How does a protein grip a surface where greasy side chains lie among acidic ones? The target, an acyl carrier protein from Bacteroidota, presents such a site, mostly on helices, and a binder must cover its hydrocarbon while accommodating its charges. Here the binder is a nanobody, and each trial mutates the best design so far and is compared with it. All structures and outcomes are computed predictions of the interface, not measurements.

Target: MEIKEFIEKFAEIFDETDASTLTPETKFREIDEWSSISALGVIALADEEFDVELSGSELRQVNTIQELYNLISSK

Starting nanobody: QVQLVESGGGLVQAGGSLRLSCAASGSVSSIVTMGWYRQAPGKQRELVAVIILGRITRYADSVEGRSTISSDNAKNTVYLQLSSLKPEDTAVYYCNAKALADMETMRLVGYWGQGTQVTVSS

In silico complex, binder last:
């Protein structure tokens, strides 16, 4: 999966945040809608789209969408 | 712990429709994902549809355009509407839920229902 497609799926976690406002350099915890629910959305996305078990500790170690994409892809 | 009970299966003629229901009980506030899988005799269990956080939906190619997954959070129930049914859709349909087992680690644990038989006659 290419980073552009990943950003589109990542954006589905949010109701008001559109994929067109996000870049690989975006710090995802700084998105206005970011919450503990968003973090669960990321865990579920990794599981469902990539068959990857992403832990909360791993998620805390990355900050940008690019870093998140790289982490999930490396697993 | 989470318990899942499926209903709505049965015998239907090709071209017909069914609505499957899955009611969740127990620690339902921890559920992140619910979905439907199916298994025909001699085949591996396969994804049919899943709903994430009550709103993000995904479908297997084999049922896309013929199925709708939805949730009623007040009843902790997920529905699968199947239409234009084919004999190839004959299978046991299983409800699945993935629930948060640990708030700190965010680990998900899967739970399964007992299944409901769907039989599509030609």
């Amino acid at each position: 999966m290419e980073i552009k497609e990943f950003i589109e799926k990542f954006a589905e976690i949010f109701d008001e945040t559109d994929a067109s406002t996000l870049t690989p350099e975006t710090k995802f915890r700084e998105i206005d809608e970011w919450s503990s629910i968003s973090a669960l959305g990321v865990i579920a996305l990794a599981d469902e789209e990539f068959d990857v078990e992403l832990s909360g500790s791993e998620l805390r170690q990355v900050n940008t969408i690019q870093e998140l994409y790289n982490l999930i892809s490396s697993k | 712990q989470v318990q899942l009970v499926e209903s709505g299966g049965g015998l239907v003629q090709a071209g017909g429709s069914l609505r499957l229901s899955c009611a969740a009980s127990g620690s339902v506030s921890s559920i992140v994902t619910m979905g439907w899988y199916r298994q025909a005799p001699g085949k591996q269990r396969e994804l049919v549809a899943v709903i994430i956080l009550g709103r993000i939906t995904r479908y297997a190619d084999s049922v896309e355009g013929r199925s709708t997954i939805s949730s009623d959070n007040a009843k902790n129930t997920v529905y699968l509407q199947l239409s234009s049914l084919k004999p190839e859709d004959t299978a046991v349909y299983y409800c699945n839920a993935k629930a948060l087992a640990d708030m700190e680690t965010m680990r998900l644990v899967g739970y399964w229902g007992q299944g409901t038989q769907v039989t599509v006659s030609s």

Numbering runs sequentially along each chain, without an antibody scheme. Residues belong to the nanobody unless marked as the target's.

## Trial 1: Branched side chains

L53 in CDR2 touches target I37. In CDR3, T105 forms a backbone hydrogen bond with target G56, and L108 touches target I43. What do L53I, T105V and L108I do?

Predicted affinity is lower. I53 shifts to target I13 and G41, I108 reaches target I43 and D47, and V105 loses the hydrogen bond. Even similar side chains may displace a loop.

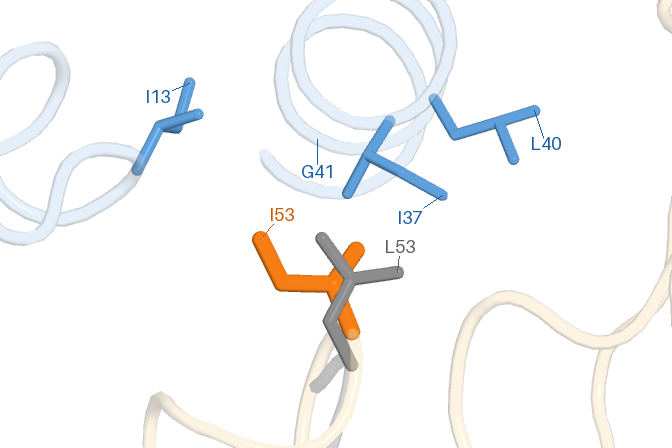
Close-up of L53I with target I13, I37, L40 and G41, showing the old side chain in gray, the new in orange and the target in blue. The close-ups each come from a single predicted structure, whose polar contacts are dashed; the description keeps to bonds found in a majority of the models.

## Trial 2: A ring and a charge

How do T105F and L108K fare, replacing the residues against target G56 and I43?

The design ranks lower. K108 forms salt bridges with target D47 and E53, but F105 makes no lasting contact, and M106 leaves target A39, L40 and G56. The new charge pairs apparently cannot repay those losses.

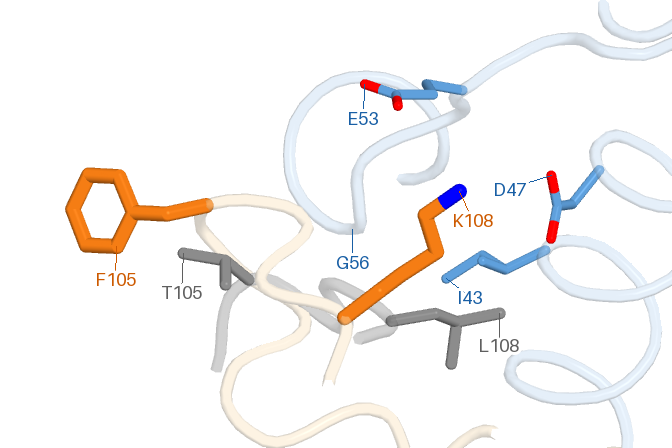
Close-up of L108K and T105F with target I43, D47, E53 and G56.

## Trial 3: Swapping polarity in CDR2

V50 touches target E48, while R55 hydrogen-bonds to the backbone of target E12 and I13 and pairs with target D15. What follows from V50N and R55M?

This variant is predicted to bind worse. N50 hydrogen-bonds to target E48, but M55 only grazes target I13 and D15. Methionine's inability to replace arginine's polar bonds is a plausible cause.

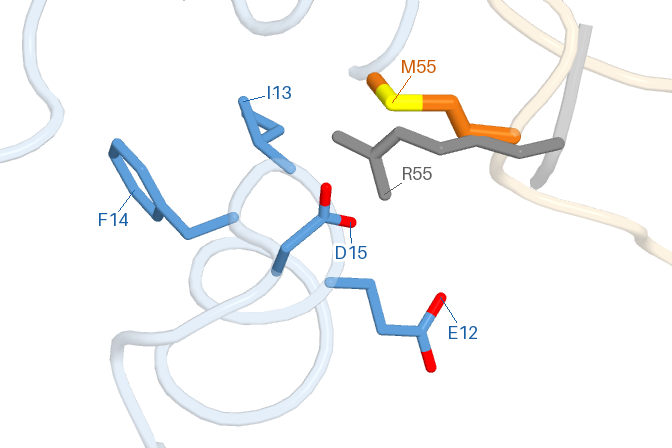
Close-up of R55M with target E12, I13, F14 and D15.

## Trial 4: The CDR3 leucines

L100 rests on target L40, and L108 on target I43. What happens with L100A and L108M?

Predicted affinity is higher, and both mutations carry forward. A100 still touches target L40, while M108 only brushes target L40 and I43. Elsewhere V32, I52 and L53 gain contact with target L40, A44 and G41, respectively, so shedding branched bulk may let the nanobody settle closer.

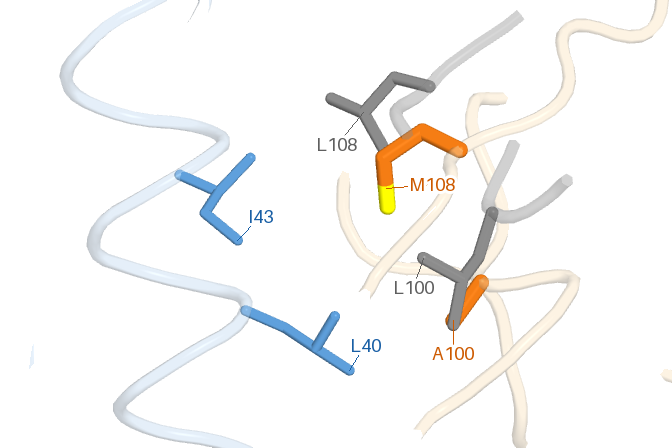
Close-up of L100A and L108M with target L40 and I43.

## Trial 5: Across two loops

I52 touches target A44 and E48, R55 bonds to target E12, I13 and D15, and T105 to target G56. What about I52L, R55S and T105I?

The design ranks far lower. No reliable binding arrangement emerges, so contacts cannot explain the drop, though serine is probably too short to make arginine's bonds.

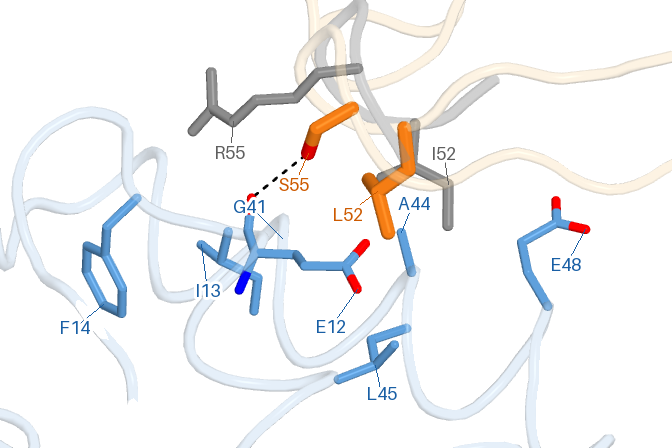
Close-up of R55S and I52L with target E12, I13, F14, G41, A44, L45 and E48.

## Trial 6: Proline and aspartate

A100 touches target L40, and T105 bonds to the backbone of target G56. How do A100P and T105D change things?

The pair is predicted to bind better and joins the best design so far. P100 keeps the contact, D105 keeps the backbone bond and adds a hydrogen bond to target S57, and M108 settles against target I43. Proline may steady the loop, but either mutation could be responsible.

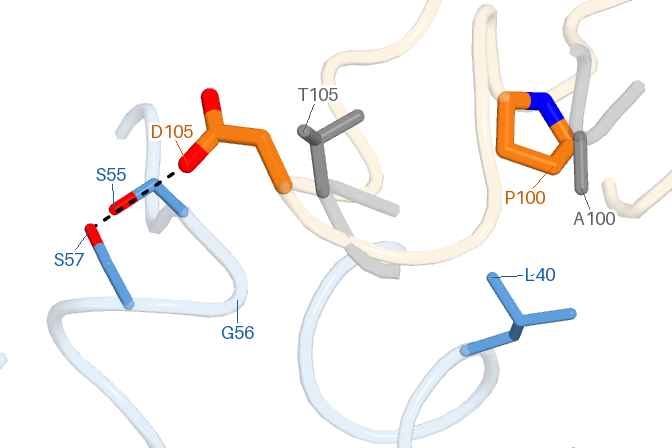
Close-up of T105D and A100P with target L40, S55, G56 and S57.

## Trial 7: Adding carboxylates

T33 in CDR1 lies against target E48, and I56 against target E12. What comes of T33D and I56E?

Predicted affinity is much lower, and the complex cannot be modelled with confidence. Each new acid replaces a residue beside a target glutamate, making repulsion a likely explanation.

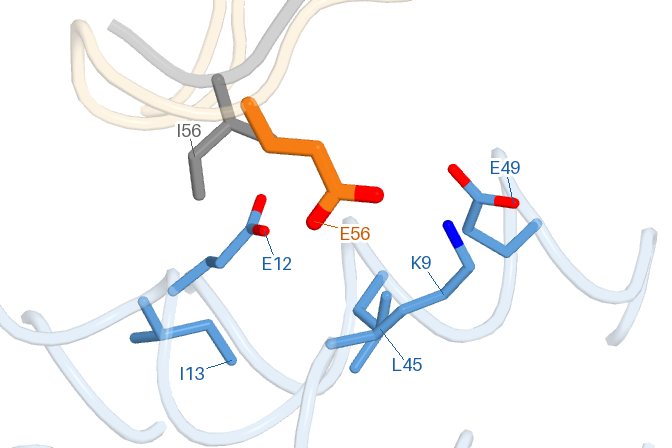
Close-up of I56E with target K9, E12, I13, L45 and E49.

## Trial 8: Two arginines and an aspartate

R55 bonds to target D15 and the backbone of target I13, D105 to target G56 and S57, and R107 pairs with target E53. What is the effect of R55H, D105T and R107I?

The design ranks higher, and all three mutations are kept. H55 hydrogen-bonds to the backbone of target E12, T105 retains only the bond to target G56, and I107 has no stable contact. The contacts do not explain the gain, but these salt bridges appear dispensable.

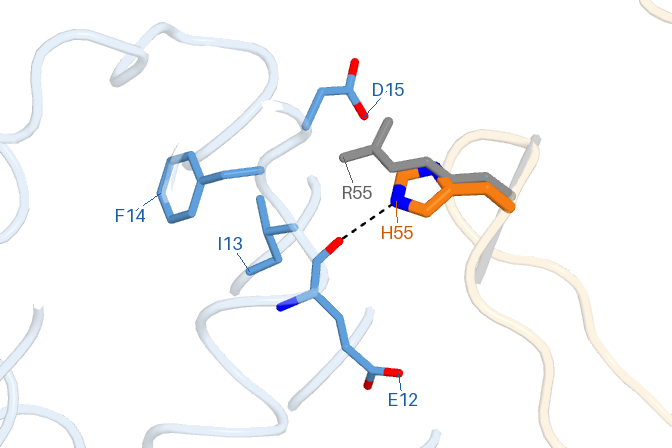
Close-up of R55H with target E12, I13, F14 and D15.

## Trial 9: Rearranging charges

T33 touches target E48, R58 pairs with target E12 and E49 despite nearby target K9, and the E104 backbone bonds to target R60. How do T33E, R58F and E104P fare?

They are predicted to bind far worse. P104 keeps its bond, but E33 sets negative charge against target E48, and F58 lies on target L45, E48 and E49 without salt bridges. T105 also loses its backbone bond. Poorer charge matching probably contributes.

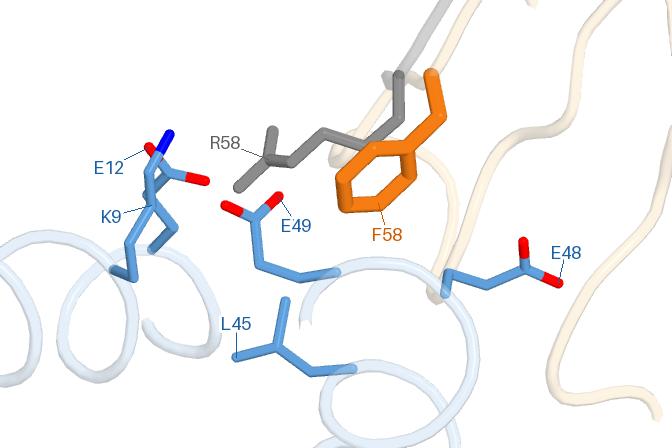
Close-up of R58F with target K9, E12, L45, E48 and E49.

## Trial 10: An amide and a phenol

K98 in CDR3 forms salt bridges with target D47 and E48, and T105 bonds to target G56. What do K98N and T105Y do?

Predicted affinity is far lower. N98 makes no consistent contact, and Y105 only skims target G56. Short, neutral asparagine presumably leaves the acids without a partner, though tyrosine may share the blame.

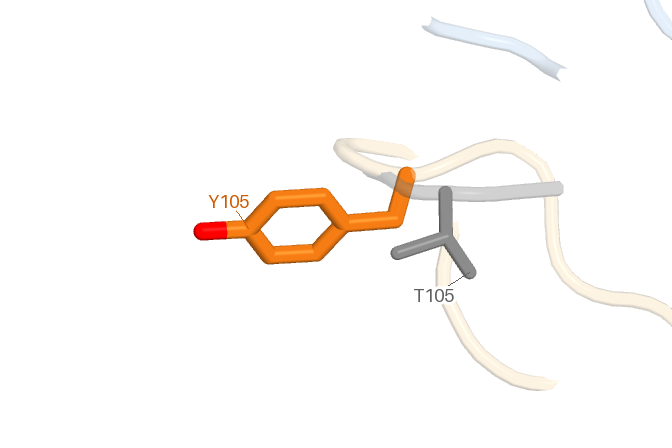
Close-up of T105Y, with no target residue near enough to draw.

## Trial 11: Shorter side chains in CDR2

L53 covers target I37 and G41, while R58 pairs with target E12 and E49. What happens with L53S and R58I?

This design ranks much lower. S53 hardly reaches target G41, and I58 touches target E48 and E49 without offsetting their charge. Losing both nonpolar cover and salt bridges is the likely cost.

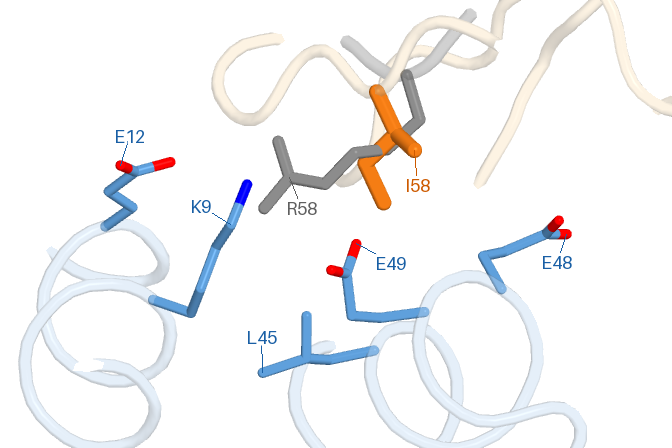
Close-up of R58I with target K9, E12, L45, E48 and E49.

## Trial 12: Similar sizes

V32 in CDR1 touches target L40, and L53 touches target I37 and G41. What follows from V32T and L53I?

The variant is predicted to bind much worse. T32 still meets target L40, but brings a hydroxyl to a greasy surface. I53 again exchanges target I37 for I13, and I52 leaves target A44. Both polarity and branching may matter here.

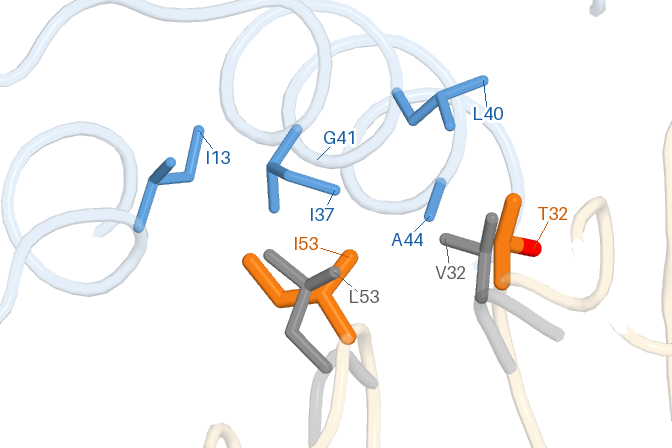
Close-up of L53I and V32T with target I13, I37, L40, G41 and A44.

## Trial 13: Flexible replacements

L53 meets target I37 and G41, R58 pairs with target E12 and E49, and P100 touches target L40. What about L53M, R58K and P100G?

Predicted affinity is lower. M53 keeps leucine's contacts and adds target I13, but K58 abandons the salt bridges for the backbone of target E48, and G100 scarcely touches target L40. Positive charge alone may not reproduce arginine's reach, and glycine may loosen CDR3.

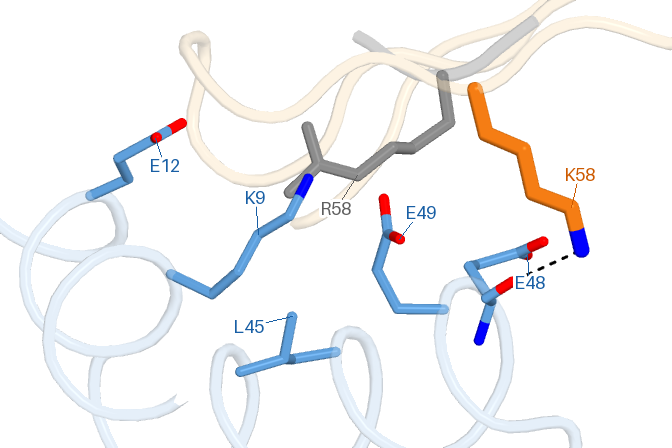
Close-up of R58K with target K9, E12, L45, E48 and E49.

## Trial 14: Redistributing bulk

L53 touches target I37 and G41, I56 touches target E12 and I13, and R58 pairs with target E12 and E49. How do L53G, I56F and R58L fare?

The design ranks far lower, with no dependable model of the complex. Removing leucine's side chain and arginine's charge could explain this, but the ring's role is unknown.

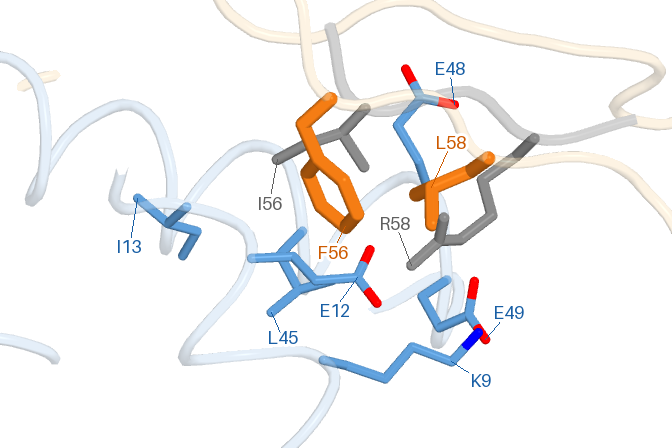
Close-up of R58L and I56F with target K9, E12, I13, L45, E48 and E49.

## Trial 15: Positions 55 and 106

H55 bonds to the backbone of target E12, while M106 spans target A39, L40, I43 and G56. What comes of H55R and M106L?

The result is predicted to bind worse. R55 regains its bonds to target I13 and D15, but L106 misses target A39, and M103 leaves target L40. Branched leucine may fit this patch less well than methionine.

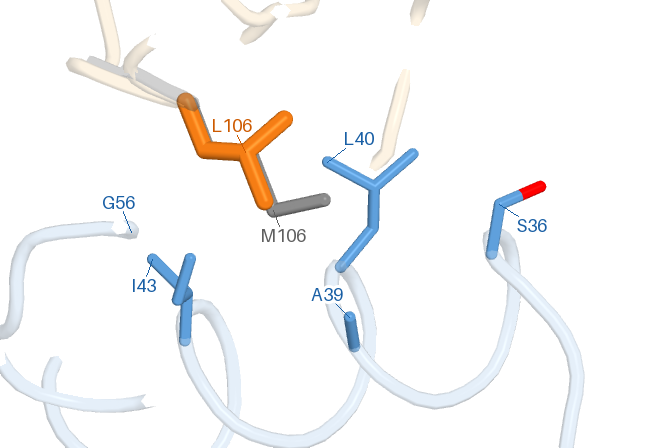
Close-up of M106L with target S36, A39, L40, I43 and G56.

## Trial 16: Methionine and leucine

M106 spans target A39, L40, I43 and G56, and M108 touches target I43. What do M106L and M108L do?

This pair ranks lower. L108 touches target I43 and D47, but the contacts of position 106 with target A39 and M103 with target L40 vanish again. The repeated pattern points toward M106L, although it is never tested alone.

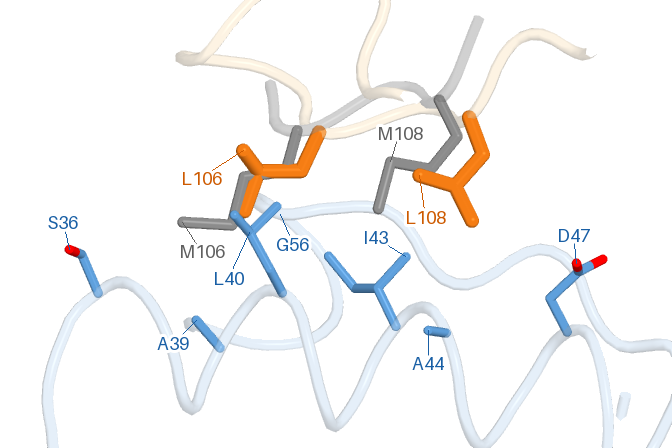
Close-up of M106L and M108L with target S36, A39, L40, I43, A44, D47 and G56.

## Trial 17: Backbone partners

E104 and T105 bond through their backbones to target R60 and G56, respectively. What happens with E104I and T105N?

Predicted affinity is lower. Both bonds survive, while M108 loses target I43. The contacts explain little, although glutamate's charge may have suited target R60.

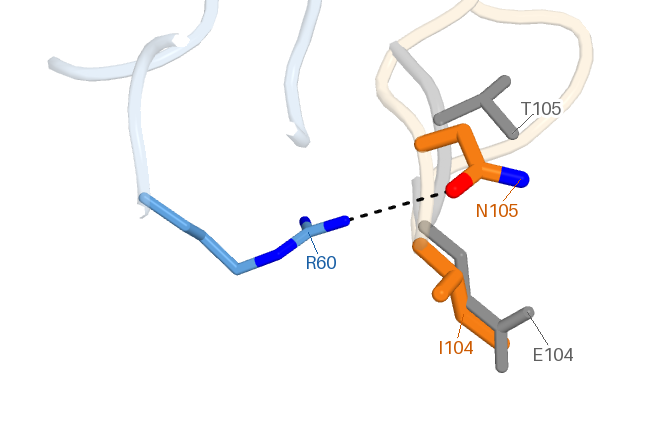
Close-up of T105N and E104I with target R60.

## What this target wants

The best design overall comes from trial 8 and carries R55H, L100P, R107I and L108M. It ranks far higher than the start, with a confidently predicted interface.

Final nanobody: QVQLVESGGGLVQAGGSLRLSCAASGSVSSIVTMGWYRQAPGKQRELVAVIILGHITRYADSVEGRSTISSDNAKNTVYLQLSSLKPEDTAVYYCNAKAPADMETMIMVGYWGQGTQVTVSS

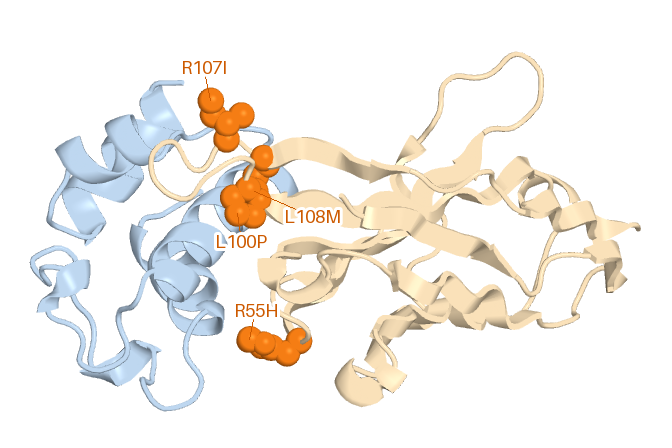
The whole final complex, with the target pale blue, the nanobody pale orange and side chains that differ from the start as orange spheres.

Because mutations come in groups, preferences at single positions are inferences. The predictions favor nonpolar cover for target I37, A39, L40, G41, I43 and A44, supplied by V32, I52, L53, P100, M103, M106 and M108. Shape seems to matter, with leucine favored at 53, a compact side chain at 100, and methionine at 106 and 108.

Among the acids, they favor K98 against target D47 and E48, and R58 against target E12 and E49. Position 55 suits a hydrogen-bond donor that reaches the target backbone, while the backbones of 104 and 105 hold target R60 and G56.

The predictions disfavor acids at 33 or 56, aromatic or wholly nonpolar side chains at 105, and replacing K98 or R58. Extra salt bridges from 55, 107 or 108 bring no evident predicted advantage.